The starting design was an 87-residue helical minibinder that lay with its second helix against the target, an HPt domain-containing protein from Thermodesulfobacteriota.

Target sequence: MIKNMSQPLSVEKIKTHLAEQFSLPTDQIEMMLPSFLAALRSHMQNLENALEGNNPVLLGRAGHTIKGAFLNLGLDECAQVANCIEEKGKQGDTSIDYRSLVEELRLRLDPLVRI

Starting binder sequence: SKEDKKKIKKFKKKLKEIKKEVLELAEKGDDKVEDVLEKAKFIYNILKKIVKKEPNDKLAKTKLKLMKKLYPEVKKEFKKYKKKKAQ

The two are predicted to dock like this:
Amino acid sequence: MIKNMSQPLSVEKIKTHLAEQFSLPTDQIEMMLPSFLAALRSHMQNLENALEGNNPVLLGRAGHTIKGAFLNLGLDECAQVANCIEEKGKQGDTSIDYRSLVEELRLRLDPLVRI
Amino acid sequence: SKEDKKKIKKFKKKLKEIKKEVLELAEKGDDKVEDVLEKAKFIYNILKKIVKKEPNDKLAKTKLKLMKKLYPEVKKEFKKYKKKKAQ
Repeated sequence: MIKNMSQPLSVEKIKTHLAEQFSLPTDQIEMMLPSFLAALRSHMQNLENALEGNNPVLLGRAGHTIKGAFLNLGLDECAQVANCIEEKGKQGDTSIDYRSLVEELRLRLDPLVRI
Repeated sequence: SKEDKKKIKKFKKKLKEIKKEVLELAEKGDDKVEDVLEKAKFIYNILKKIVKKEPNDKLAKTKLKLMKKLYPEVKKEFKKYKKKKAQ
């Protein structure tokens, strides 16, 4: 049985990553966290706008931007999905179901960003 | 304080690892150097925001001073990598 790697995202996973990666105290992480989540919401909106515009190159660029944010926050599974969007979008690949990939990111992020 | 010195030593070690990684990836022409640059930029921006909001935080100021020294070095190596890639 293949282990399901799609788990609900949590603020605690982000906090743990930031504390470990950057050696920051919890109160400073908590102070910064709303701005990180607001940036994720903004990047998600840009990704969705690119999807609706039916422009794979712009979608690939939006995928690149949100991938960077995911990596910095320790959201590696989301970063893998964003990487696929980036690479295929930059290639102009029209065979990819980008809507499914973007929706997967939206569903994983909803508990964190509640837009 | 003694605990602050330990935290600074740990932070210096992390910065040394980042610099080593940038140099190695850039020398290999590995595109992952872009990910490490973004990580360094993220750390730098975090520390700038902390110091701006808490200007009396001596530990954050020391970390920021270290990042102000590191980040230009990392960007210089990245620019060299970009020039090589464009050939």

All structures and outcomes here were computed, and experiments might show different effects on binding.

On the binder's second helix, Phe42 sat among target Leu18, Phe22, Phe36 and Asn72, flanked by binder Ile43 and Ile46. Farther along, the helix covered target Gln28, Met31 and Met32. From the first and third helices, binder Lys14 and Lys63 hydrogen-bonded to the target backbone at Gln21 and Ser23, respectively. Each variant was made from, and compared with, the best design so far, called the reference.

The first variant, I43L, changed an isoleucine resting on target Phe22. The predicted effect was positive, and it became the reference. Leucine met the same ring, perhaps fitting better because it branches farther from the backbone. An unfavorable approach between binder Glu54 and target Asp27 also disappeared.

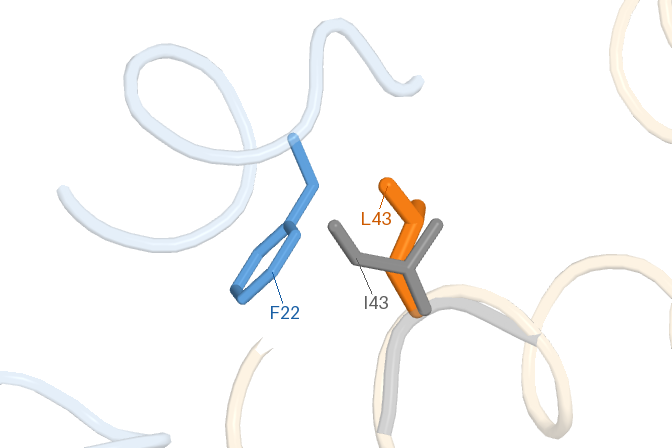
I43L beside target Phe22, with the old side chain in gray, the new one in orange and the target in blue. Here and below, any dashes link polar atoms that lie close in one sampled model; the discussion ignores those that don't recur across predictions.

K49N shortened a second-helix lysine that lay against target Met32. Predicted binding was essentially unchanged, and the edit was not kept. Asparagine still reached Met32, suggesting that this contact did not need a charge.

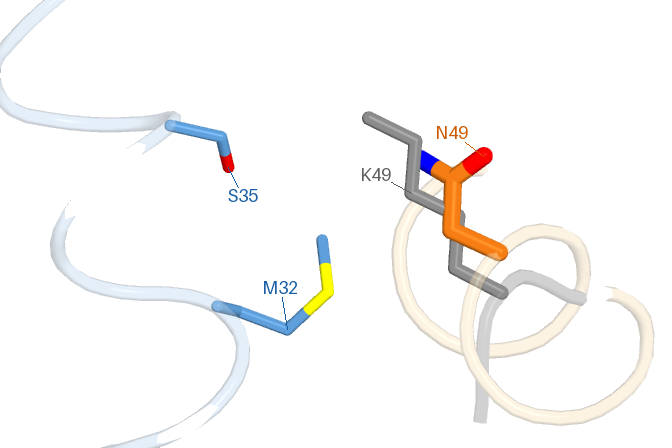
K49N with target Met32 and Ser35.

E38N replaced a second-helix glutamate that only grazed target Asn72. This edit was expected to help and was carried forward. Asn38 hydrogen-bonded to target Asn72 and the backbone of Gly68. Its short amide, able to donate as well as accept hydrogen bonds, probably suited this spot better than the longer acid.

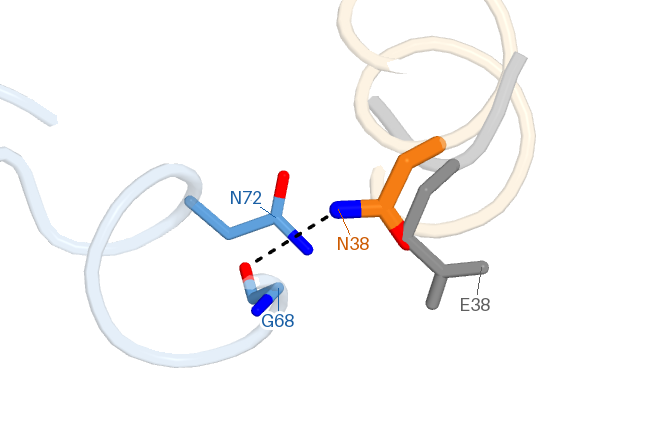
E38N with target Gly68 and Asn72.

Next door, K39R altered a lysine that hydrogen-bonded to target Gln21 and leaned on Phe22. The predicted effect was neutral, so the reference stood. Arginine lay against the same residues without the hydrogen bond, which therefore seemed dispensable.

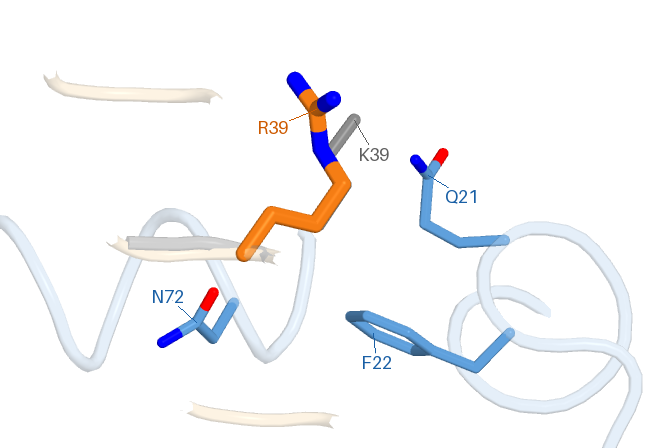
K39R with target Gln21, Phe22 and Asn72.

N38D put an acid in place of the amide bonded to target Gly68 and Asn72. It was expected to hurt. Aspartate merely brushed target His64 and Asn72, and a new salt bridge between binder Asp35 and target Lys67 did not compensate. With size nearly unchanged, the likely cause was the lost hydrogen-bond donor or the added charge.

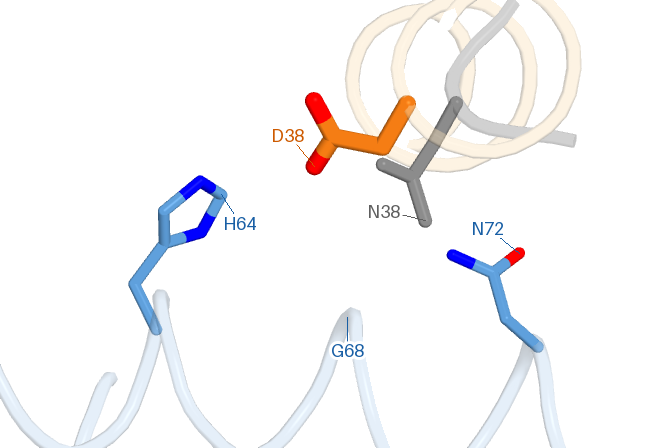
N38D with target His64, Gly68 and Asn72.

V33A trimmed a second-helix valine that had no consistent contact with the target. The predicted effect was negative. Alanine made none either, but binder Asp35 left target Leu71 and binder Asn38 lost its hydrogen bonds. The valine may have supported the binder's own packing, holding this end of the helix in position.

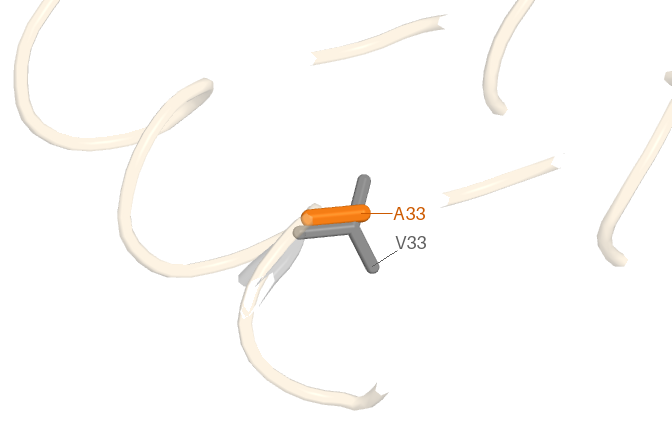
V33A, with no target residue near enough to be drawn.

K14R/F42T/D57N changed the lysine on target Gln21 and Phe22, the phenylalanine among target Leu18, Phe22, Phe36 and Asn72, and a loop aspartate hydrogen-bonded to target Gln28. Together they were expected to hurt badly. The binder could no longer be placed reliably, so no new contacts could be read. Losing the aromatic ring was a plausible cause, though this variant did not separate the edits.

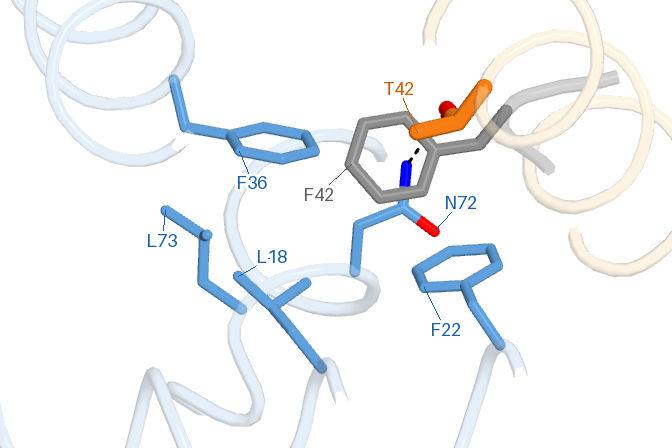
F42T with target Leu18, Phe22, Phe36, Asn72 and Leu73.

F42L exchanged that same ring, in its largely hydrophobic pocket, for a smaller aliphatic group. Its predicted effect was negative. Leucine kept target Phe22, Phe36 and Asn72 but fell short of Leu18, and binder Asn38 lost its hydrogen bonds. Hydrophobicity alone apparently could not replace the ring's size and shape.

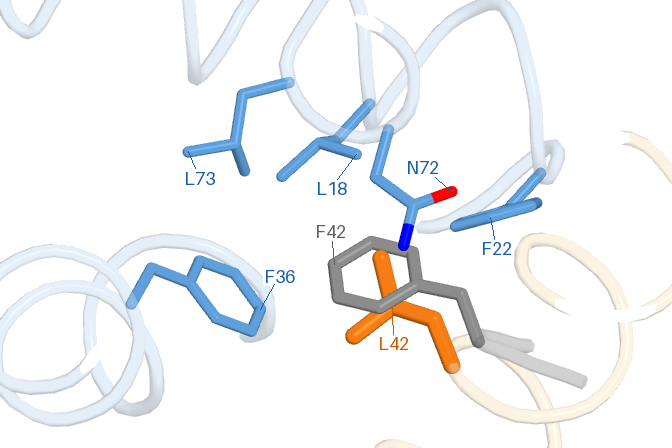
F42L with target Leu18, Phe22, Phe36, Asn72 and Leu73.

N38L swapped the asparagine bonded to target Gly68 and Asn72 for a nonpolar residue of similar shape. The swap was expected to hurt. Leucine settled against target Gly68, Leu71 and Asn72, but this packing seemed to be worth less than the hydrogen bonding it displaced.

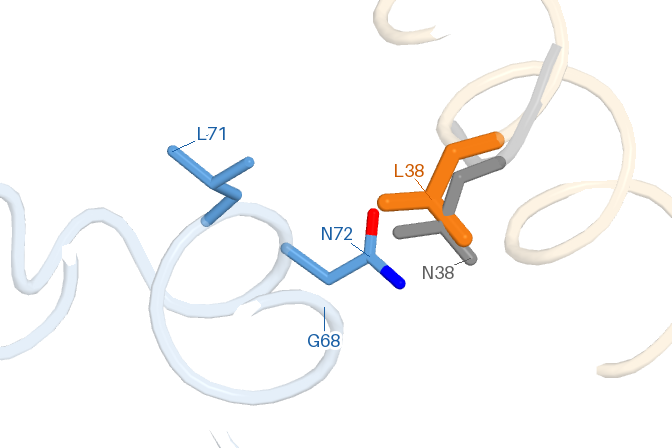
N38L with target Gly68, Leu71 and Asn72.

K39I returned to the lysine touching target Gln21 and Phe22. The effect on predicted binding was negative. Isoleucine retained only Phe22, so keeping some contact with the polar Gln21, as arginine had, probably mattered.

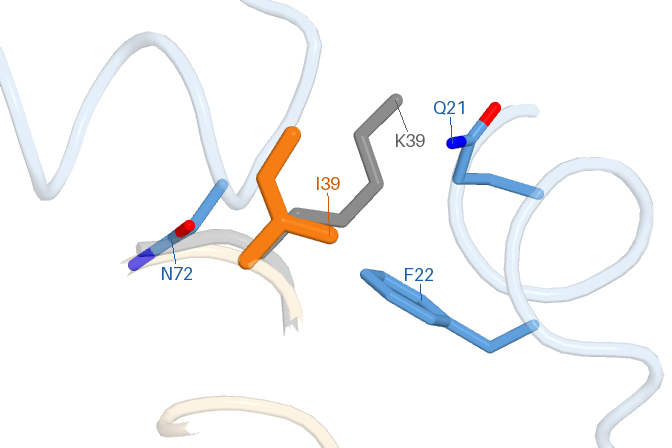
K39I with target Gln21, Phe22 and Asn72.

At the end of the second helix, K53V replaced a lysine lying on target Met31. It was expected neither to help nor to hurt, and was left behind. Valine covered Met31 too, presumably standing in for the hydrocarbon part of lysine.

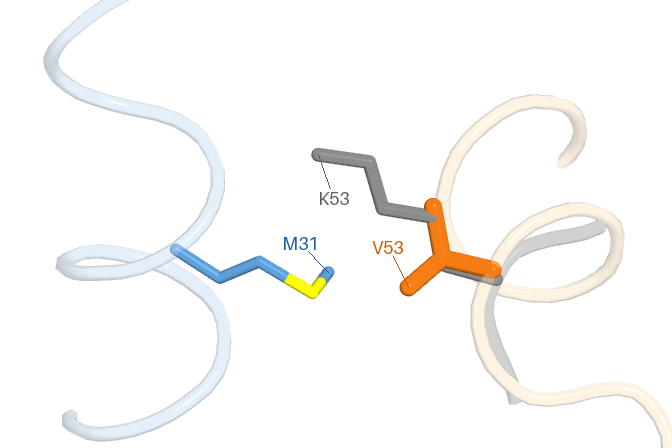
K53V with target Met31.

N38Q lengthened by one carbon the side chain that bonded to target Gly68 and Asn72. The predicted effect was negative. Glutamine only skimmed those residues despite carrying the same amide, which suggested that the site was sensitive to reach as well as chemistry.

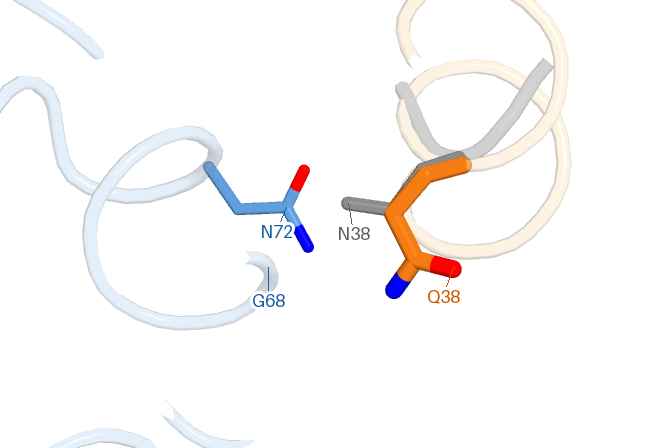
N38Q with target Gly68 and Asn72.

On the third helix, K63L changed a lysine that in this reference made only faint contact with target Ser23. A large negative effect was predicted. Leu63 and binder Lys7 met target Pro25, and other packing appeared nearby, while binder Asp35 lost target Leu71 and binder Asn38 lost its hydrogen bonds. The binder may have shifted toward the target's loop at the expense of the other end of the interface.

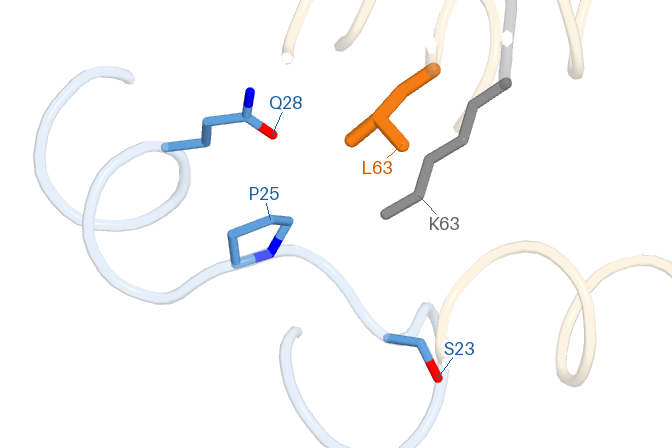
K63L with target Ser23, Pro25 and Gln28.

I46M altered the second-helix isoleucine that touched target Leu24 and Phe36. It was expected to help, and this variant became the reference. Methionine kept those partners and added target Phe22 and Met32, probably because its longer, flexible chain could follow the hydrophobic surface. Hydrogen bonds also formed from binder Glu34 to target His64 and from binder Lys49 to target Ser35.

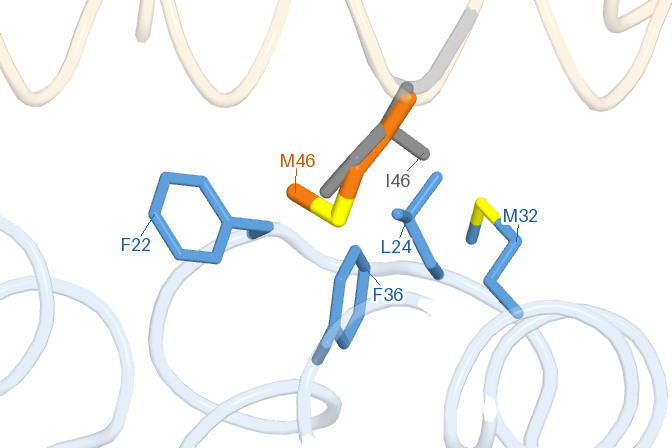
I46M with target Phe22, Leu24, Met32 and Phe36.

F42S put a small polar residue where the ring met target Leu18, Phe22, Phe36 and Asn72. The predicted effect was strongly negative, and no dependable bound arrangement emerged. Serine presumably left the pocket unfilled. Alongside the milder loss with leucine, this pointed to binder Phe42 as an anchor.

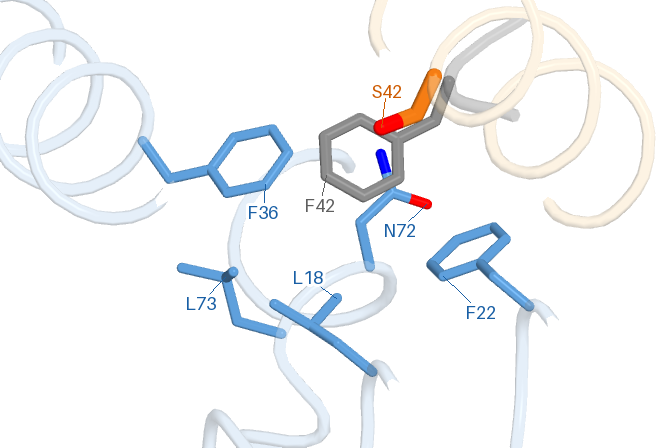
F42S with target Leu18, Phe22, Phe36, Asn72 and Leu73.

K39N shortened the lysine that now rested against target Gln21 and Phe22. The prediction hardly moved, and lysine stayed. Asparagine hydrogen-bonded to Gln21 and still touched Phe22, consistent with this position needing contact with those residues more than a positive charge.

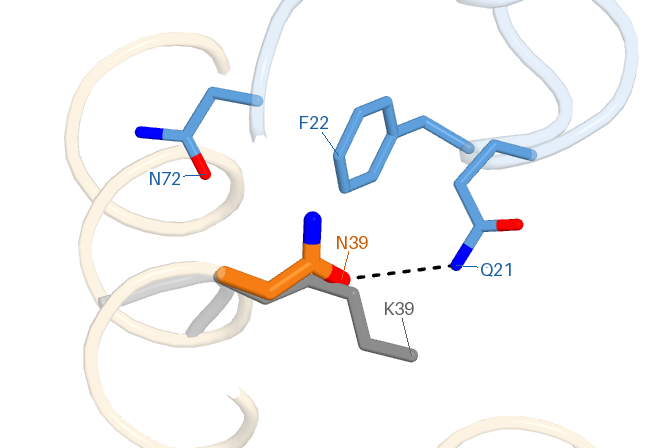
K39N with target Gln21, Phe22 and Asn72.

D35Q/E54L/K63R changed a second-helix aspartate on target Leu71, a loop glutamate bonded to target Gln28 but close to the like-charged Asp27, and the lysine grazing target Ser23 and Leu24. The combined predicted effect was positive, and all three edits entered the reference. Gln35 stayed on target Leu71, Leu54 lay against target Gln28 and Met31, and Arg63 reached target Pro25. Binder Phe11 gained target Leu24, binder Lys14 moved its backbone hydrogen bond to target Glu20, and binder Asn38 gave up its bond to target Asn72. Less repulsion and broader packing may have contributed, but no single edit could be credited.

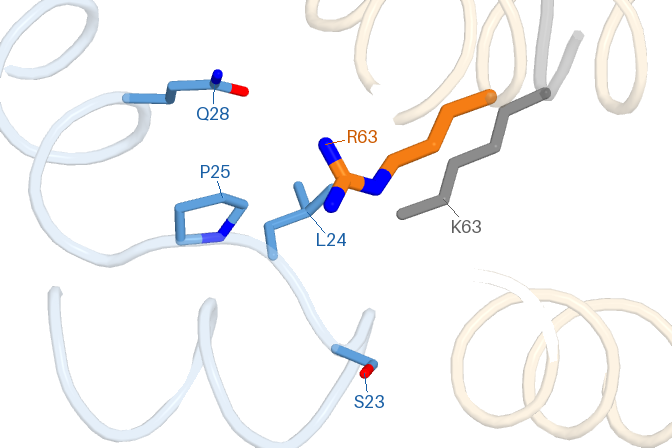
K63R with target Ser23, Leu24, Pro25 and Gln28.

K14E reversed the charge of the first-helix lysine that bonded to the backbone of target Glu20 and lay across Gln21 and Phe22. This was expected to hurt greatly. Glutamate bonded to target Ser23 instead, while binder Phe11, Phe42 and Arg63 lost target Leu24, Leu73 and Pro25, respectively. New hydrogen bonds elsewhere did not make up for it. Lysine probably suited the exposed backbone carbonyls at the end of this target helix, to which a carboxylate cannot donate a hydrogen bond.

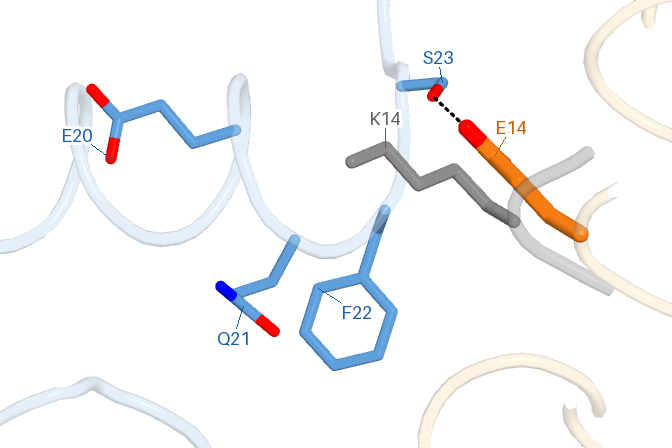
K14E with target Glu20, Gln21, Phe22 and Ser23.

K10E made the same reversal one helical turn earlier, at a lysine in marginal contact with target Ser23. No appreciable effect was predicted, and the reference was retained. Glutamate remained just as peripheral, which likely explained the tolerance.

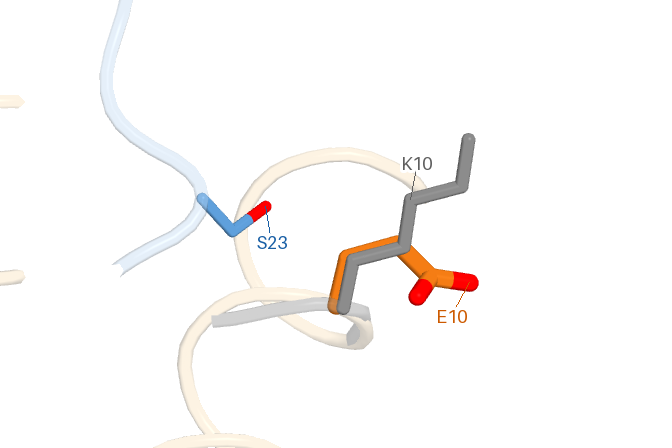
K10E with target Ser23.

The best design overall carried D35Q/E38N/I43L/I46M/E54L/K63R. Its predicted improvement over the start was large, and its interface was modelled with confidence.

Final binder sequence: SKEDKKKIKKFKKKLKEIKKEVLELAEKGDDKVEQVLNKAKFLYNMLKKIVKKLPNDKLAKTRLKLMKKLYPEVKKEFKKYKKKKAQ

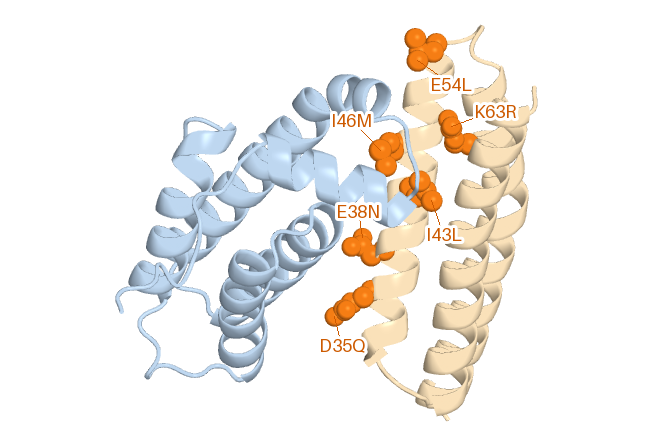
The final complex, with the target in pale blue, the binder in pale orange and side chains that differ from the start as orange spheres.

The predictions favored a binder helix that filled the hydrophobic surface around target Phe22 and Phe36, using a large aromatic ring at binder position 42, leucine at 43 and flexible methionine at 46. Beside that core, they favored closely matched polar groups: asparagine at binder position 38, reaching the backbone of target Gly68, and lysine at 14, facing the target backbone at Glu20 and Gln21. Binder position 39 accepted lysine, arginine or asparagine, each touching target Gln21 and Phe22. Binder Gln35, Leu54 and Arg63 were favored as a set, while positions 10, 49 and 53 tolerated the one substitution tried at each. The changes to avoid in the binder were a smaller side chain at 42 or 33, an acid at 14, an acidic, longer or nonpolar residue at 38, isoleucine at 39 and leucine at 63.